Side-chain swaps in a minibinder against a Micrococcaceae DUF2599 domain-containing protein

Target sequence: MNSIYPITADPWLGVDLYTNVYISTGGDADGQGWKINATPTTWGKANRAPHIWFAHRDELKTKAGRWNESVQEQLYCHIAGYPRSLPEYNLESWRPVVNWSISLAKYRCNPYSGAIS

Starting binder, 92 residues: NIKEKIIEEMEEEFINEFKELLEYLEEEAENEDLDDEELESYATLFQTFREMYGDLMDFFEEIGADDEELEELAEEFKDLFNKMMRFFERFQ

Co-folded model of the target and the binder:
């Protein structure tokens, strides 16, 4: 099935977009943060059209078991293109919430304290 | 339904964010000579938006060519995207 939004165990696609999803902790200054580390599959790298971003979000949110607005914008930034060759996305809970488009244009998807949202 | 969800998400995640981005980029362009790293980022963003626009228009045609709401959303994207492209042409 070549449906963009299939009804399956993955509510958007029914195929895995990510593998090796795991959590790291303690990478921030206060030691309270967490990081989602996720490797896109070949399918996840190939399927980056904007309407599929929601499938990326839903799959990672489910597999990671934690989520916030900051990691969501970081995910979208990495899907959008920078860096396009990364083998693993590292979505860090302690980064400020910055719109993915501004983050791509100015912060290479790694916004820091004081960044424009 | 799925169509309504898509429209809502596109408004929230793309239309509004692109408007904010354009406002941000126009402000930045007033204030600075862009260094090589910033120009590279702008080139990446330009390519990303061109690809996104094409993908979105194809998607809208596929699922809702005769749907007035989706056609209005597509026209809004088209207008916004044209403004973005004119902005980036200043740095070519």
């Amino acid at each position: 099935m070549n449906s963009i939004y299939p009804i399956t165990a993955d509510p958007w696609l029914g195929v895995d977009l990510y593998t090796n999803v795991y959590i790291s902790t303690g990478g921030d200054a206060d030691g309270q943060g967490w990081k989602i580390n996720a490797t896109p599959t070949t399918w996840g790298k190939a399927n980056r059209a904007p309407h599929i971003w929601f499938a990326h979000r839903d799959e990672l949110k489910t597999k990671a078991g934690r989520w916030n607005e900051s990691v969501q914008e970081q995910l979208y930034c990495h899907i959008a293109g920078y860096p396009r060759s990364l083998p693993e996305y590292n979505l860090e809970s302690w980064r400020p919430v910055v719109n993915w488009s501004i983050s791509l244009a100015k912060y290479r998807c790694n916004p820091y304290s004081g960044a424009i949202s | 339904n799925i169509k309504e969800k898509i429209i809502e998400e596109m408004e929230e995640e793309f239309i509004n964010e692109f408007k904010e981005l354009l406002e941000y980029l126009e402000e930045e362009a007033e204030n600075e000579d862009l260094d090589d790293e910033e120009l590279e980022s702008y080139a990446t963003l330009f390519q990303t938006f061109r690809e996104m626009y094409g993908d979105l228009m194809d998607f809208f045609e596929e699922i809702g060519a005769d749907d007035e709401e989706l056609e209005e959303l597509a026209e809004e994207f088209k207008d916004l995207f044209n403004k973005m492209m004119r902005f980036f042409e200043r740095f070519q």

The site on the target included a helical patch bearing Pro50, His51, Trp53 and Phe54, and a stretch running from Trp100 through Leu104 and Ala105 to Lys106. Arg48, Arg57, Arg84 and Arg108 lay around these largely nonpolar surfaces. The starting binder met the site with its first and second helices.

All structures were computed, and each outcome is a change in predicted binding rather than an experimental result. Every mutant carried one swap and was compared with the parent sequence, meaning the best design up to that point.

1. Phe49→Ser ranked lower than the parent sequence. Phe49, on binder helix 2, had made no consistent contact with the target, yet the serine mutant could not be placed with confidence. Lost contacts did not explain this, though the ring may have supported the binder's own fold.

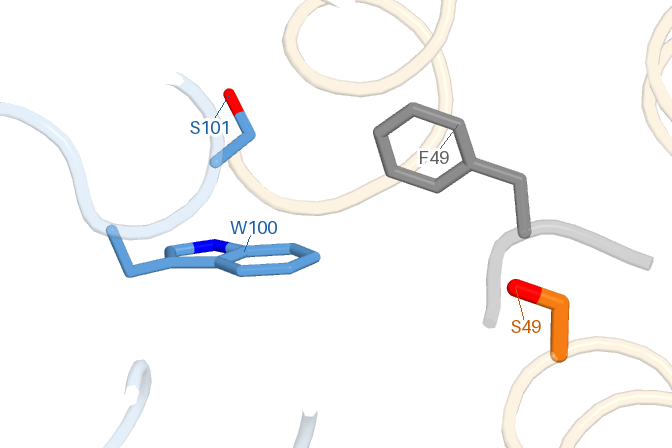
Phe49→Ser near target Trp100 and Ser101, with the old side chain gray, the new one orange and target residues blue. In every panel, a dashed line is a polar contact in that particular model; the text goes by what most predictions agree on, which may be fewer bonds.

2. With Glu9→Asp, the design ranked lower. On binder helix 1, Glu9 had rested against target Phe54 and formed a salt bridge with target Arg57. The mutant had no reliable placement. Aspartate keeps the charge but is one methylene shorter, so reach may have mattered.

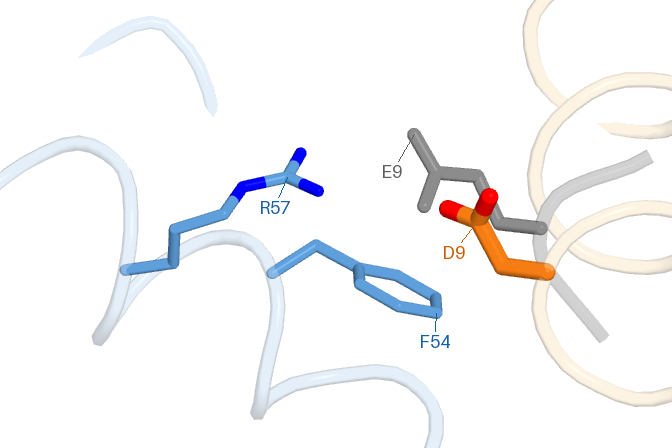
Glu9→Asp with target Phe54 and Arg57, the mutant laid onto the earlier design's pose.

3. Phe14→Tyr also ranked lower. The phenyl ring, on helix 1, had nestled among target Pro50, Trp53, Phe54 and Trp100, whereas the mutant's position was uncertain. A hydroxyl needs room and a hydrogen-bond partner, and this nonpolar patch may have offered neither.

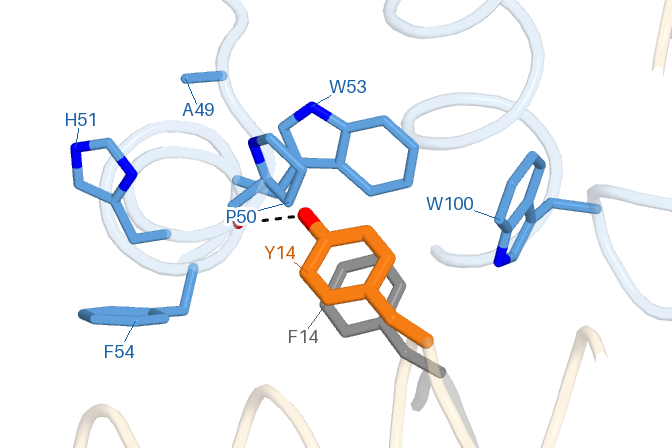
Phe14→Tyr with target Ala49, Pro50, His51, Trp53, Phe54 and Trp100.

4. The Lys5→Met mutant ranked lower. Lys5, early in helix 1, had sat near the similarly positive target Arg57. Removing that charge might have eased repulsion, but no dependable binding arrangement emerged, and the contacts did not reveal why.

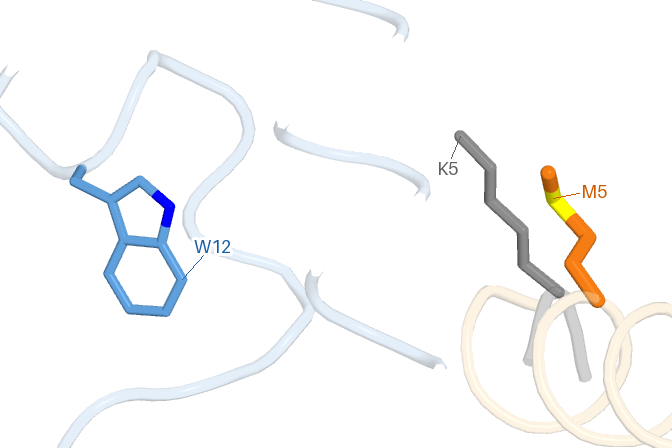
Lys5→Met with target Trp12.

5. Tyr24→Glu ranked lower. Further along helix 1, the tyrosine had lain against target Ile102 and Lys106. Glutamate could in principle pair with the lysine, but the modelled complex was unreliable. Covering the isoleucine with a broad ring was probably worth more than an added charge.

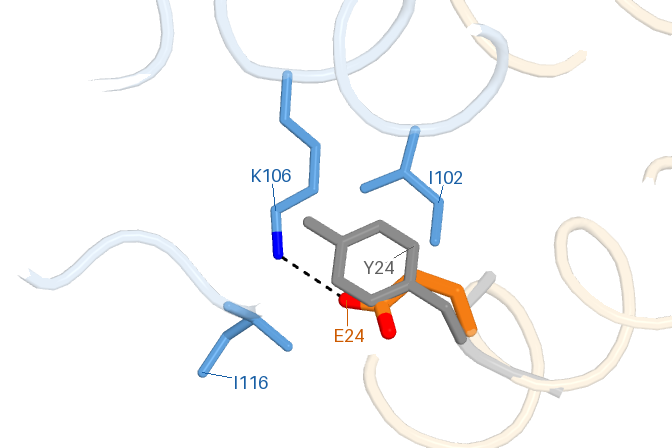
Tyr24→Glu with target Ile102, Lys106 and Ile116.

6. Leu21→Gly ranked far higher and became the parent sequence. The leucine, on helix 1, had pressed against target Ser101 and Ile102, while glycine only grazed these and Asn99. Elsewhere, binder Ile2 reached target Phe54, and binder Ile6 met target Trp12 and His51. Binder Glu13 and Phe14 lost touch with target Phe54, and binder Glu20 lost its hydrogen bond to target Asn99. Glycine usually costs helix stability, but here removing the side chain plausibly let the helix settle more comfortably against the target.

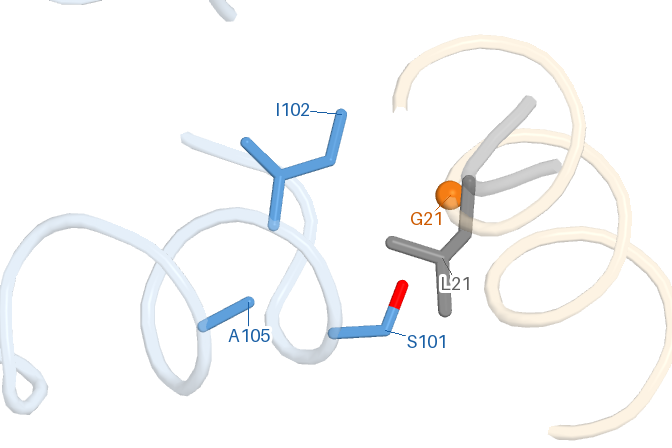
Leu21→Gly with target Ser101, Ile102 and Ala105.

7. Phe14→Ile ranked lower than the new parent sequence. Isoleucine kept target Pro50 and Trp53 but exchanged Trp100 for Phe54. Binder Glu13 gained a salt bridge to target Arg57, while binder Ile2 and Ile6 gave up their recently acquired contacts. Together with the tyrosine result, this suggested a need for a ring both large and nonpolar.

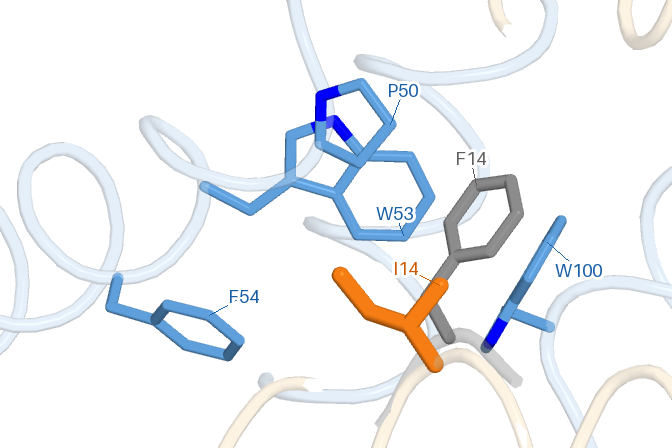
Phe14→Ile with target Pro50, Trp53, Phe54 and Trp100.

8. Making the Leu45→Glu swap gave a mutant that ranked lower. Leu45, on helix 2, had touched target Ser101 and Leu104, and glutamate lay against Tyr82 and Leu104 instead. Binder Ser41 also lost its hydrogen bond to the backbone of target Ala105. A carboxylate with no salt bridge probably sat poorly on this greasy surface.

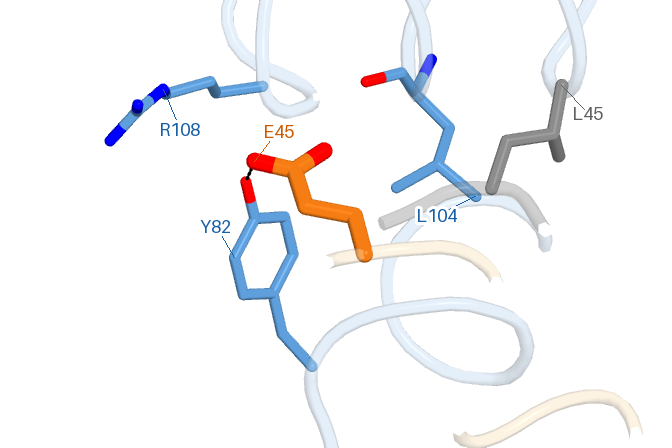
Leu45→Glu with target Tyr82, Leu104 and Arg108, the old binder laid onto the new pose.

9. Phe18→Val ranked about level with the parent sequence and was not kept. On helix 1, valine retained the contact with target Trp100 but no longer reached Ser101. Binder Tyr24 and Leu45 lost target Ile116 and Leu104, respectively. A smaller hydrophobic group apparently sufficed here.

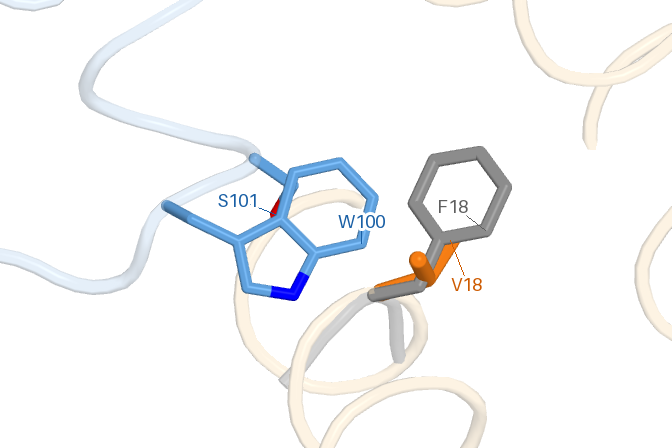
Phe18→Val with target Trp100 and Ser101.

10. Ser41→Trp ranked higher and was carried forward alongside Gly21. The serine, on helix 2, had touched only target Ala105, hydrogen-bonding to its backbone. Tryptophan spread across target Tyr82, Leu104, Ala105 and Arg108 and bonded to the Leu104 backbone instead. Binder Leu45 gained target Ala105 and binder Phe49 gained target Trp100, although some contacts elsewhere were lost. The indole likely helped by covering more surface while still supplying a hydrogen bond.

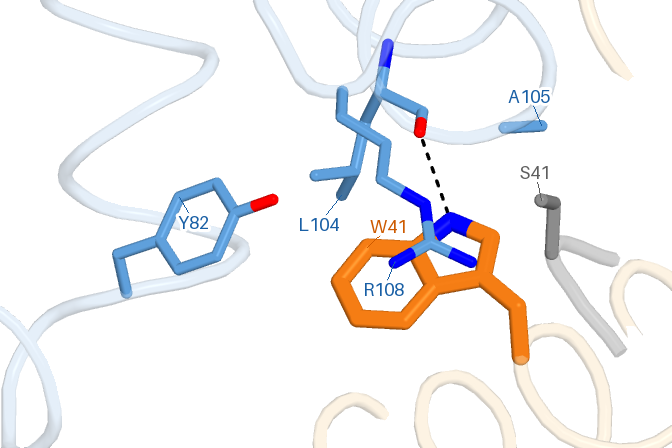
Ser41→Trp with target Tyr82, Leu104, Ala105 and Arg108.

11. On this background, Phe14→Val ranked lower. Valine held on to target Pro50 and Trp53 but fell short of Trp100. Binder Met52 moved its contact from target Ala49 to Trp53. As with isoleucine, a branched aliphatic group seemed unable to span the patch as phenylalanine had.

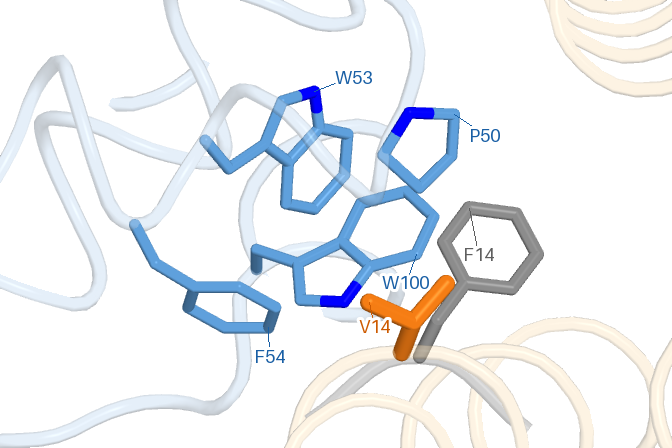
Phe14→Val with target Pro50, Trp53, Phe54 and Trp100.

12. The mutant carrying Glu28→Tyr ranked lower. Late in helix 1, Glu28 had lain along target Lys106 and formed a salt bridge with it, whereas tyrosine found no lasting partner. Binder Tyr24 picked up that lysine but lost target Ile116. The missing charge pair was a likely cause.

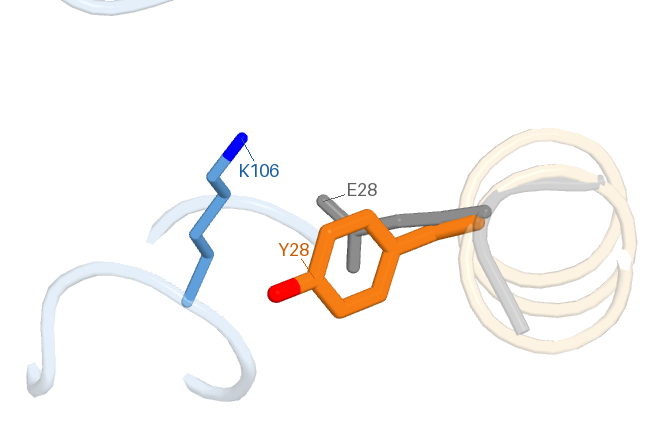
Glu28→Tyr with target Lys106.

13. Ile6→Leu left the ranking essentially unchanged, so the parent sequence stood. Isoleucine, near the start of helix 1, had touched target Phe54, and leucine touched His51 as well. The two similarly sized hydrophobic groups appeared interchangeable.

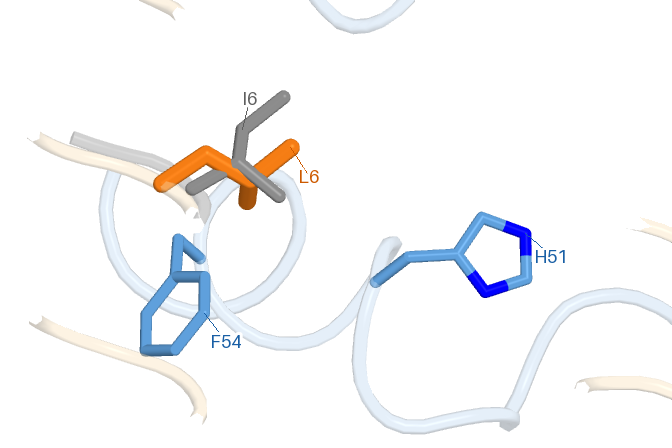
Ile6→Leu with target His51 and Phe54.

14. Gly21→Leu, which restored the original residue, ranked far lower. Where glycine had skimmed target Asn99, Ser101 and Ile102, leucine leaned on Ser101. Binder Glu17 lost a backbone hydrogen bond with target Asn99, though it gained a bond to Trp100, and binder Phe18 and Tyr24 lost target Ser101 and Ile116, respectively. Glycine's advantage thus held with Trp41 present, consistent with a tight space.

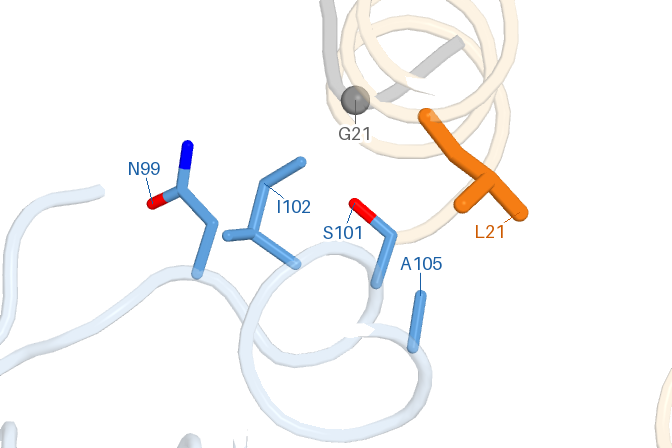
Gly21→Leu with target Asn99, Ser101, Ile102 and Ala105.

15. Trp41→Glu ranked lower. Glutamate formed salt bridges with target Arg84 and Arg108 and still touched Ala105, but it gave up Tyr82 and Leu104, including the backbone hydrogen bond. Binder Glu38 also lost its salt bridge to target Lys106. Matching the nearby charges apparently could not replace the indole's broad coverage.

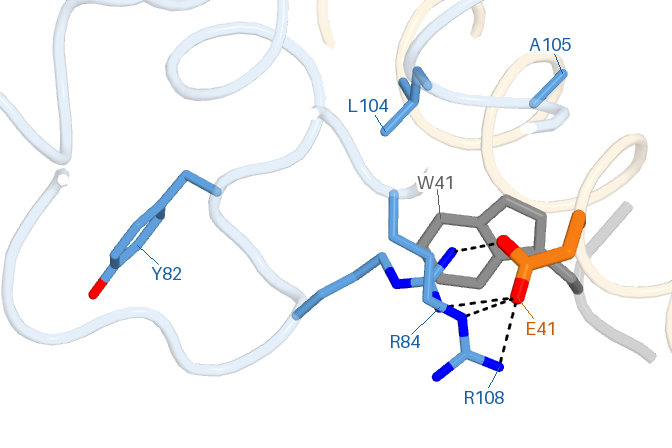
Trp41→Glu with target Tyr82, Arg84, Leu104, Ala105 and Arg108.

16. With Met10→Gln, the design ranked far lower. Methionine, on helix 1, had sat against target Pro50 and His51, while glutamine met Phe54 instead. The binder changed its seating, and its Glu13 lost target Tyr76 and a backbone hydrogen bond with Trp100. Since the side chains are similar in length, the amide's polarity probably unsettled a hydrophobic anchor.

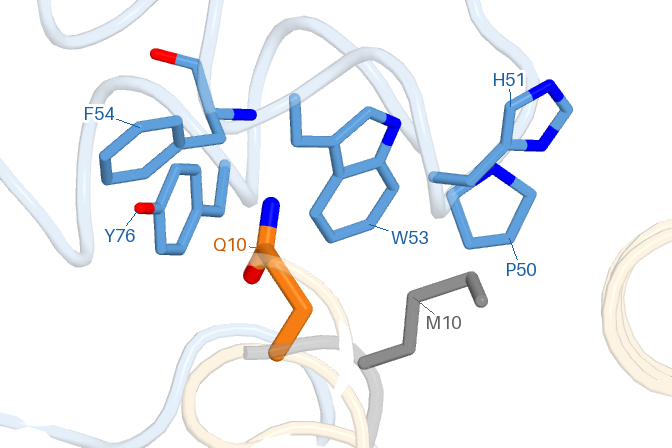
Met10→Gln with target Pro50, His51, Trp53, Phe54 and Tyr76.

17. Gly21→Tyr ranked far lower. The ring made contact with target Ser101 and Ala105, where glycine had only brushed the surface. As with leucine, binder Glu17 lost its backbone bond with target Asn99, and binder Phe18 and Tyr24 lost target Ser101 and Ile116. New hydrogen bonds from binder Glu17 and Glu20 did not compensate. Bulk here, aliphatic or aromatic, seemed to obstruct the neighbours' fit.

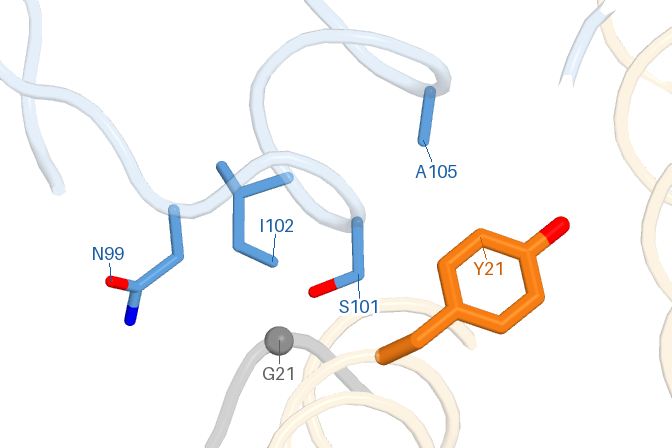
Gly21→Tyr with target Asn99, Ser101, Ile102 and Ala105.

18. The Glu51→Asp mutant ranked lower. From helix 2, Glu51 had formed salt bridges with target Arg48 and Arg84, but aspartate engaged neither consistently. The binder moved, and its Glu13 parted from target Tyr76 and Trp100. As at binder position 9, the shorter acid probably lacked the reach.

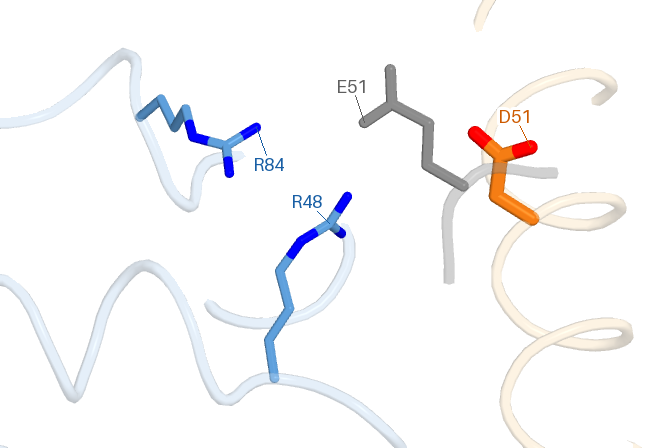
Glu51→Asp with target Arg48 and Arg84.

The best design overall carried Leu21→Gly and Ser41→Trp. It ranked far higher than the starting binder, and its interface was predicted with confidence.

Final sequence: NIKEKIIEEMEEEFINEFKEGLEYLEEEAENEDLDDEELEWYATLFQTFREMYGDLMDFFEEIGADDEELEELAEEFKDLFNKMMRFFERFQ

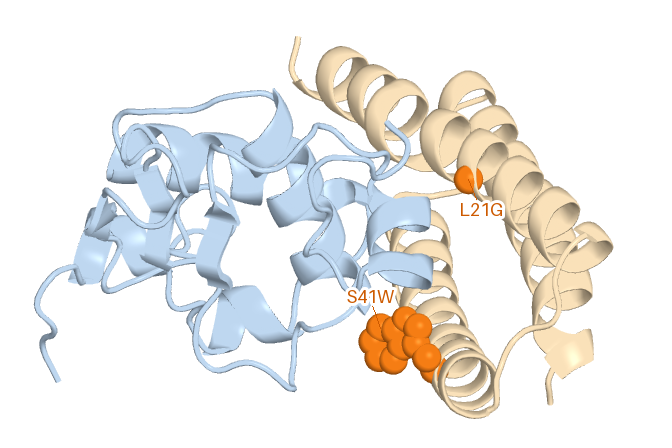
The whole final complex, with the target pale blue, the binder pale orange and the side chains that differ from the start as orange spheres.

Taken together, the predictions favored hydrophobic anchors fitted to each part of this target. On binder helix 1, these were Met10 against target Pro50 and His51, Phe14 across target Pro50, Trp53 and Trp100, and Tyr24 on target Ile102. On helix 2, they were Trp41 over target Tyr82, Leu104, Ala105 and Arg108, and Leu45 on target Leu104, with Phe49 also worth keeping. Binder position 21, facing target Asn99, Ser101 and Ile102, fared best as glycine, while positions 6 and 18 each tolerated another hydrophobic residue.

Around these anchors, the predictions favored glutamates at binder positions 9, 28 and 51, paired respectively with target Arg57, Lys106, and Arg48 with Arg84. They argued against shortening Glu9 or Glu51, removing the charge of Glu28 or Lys5, making the anchors polar or charged, shrinking or hydroxylating Phe14, and putting a bulky side chain at position 21.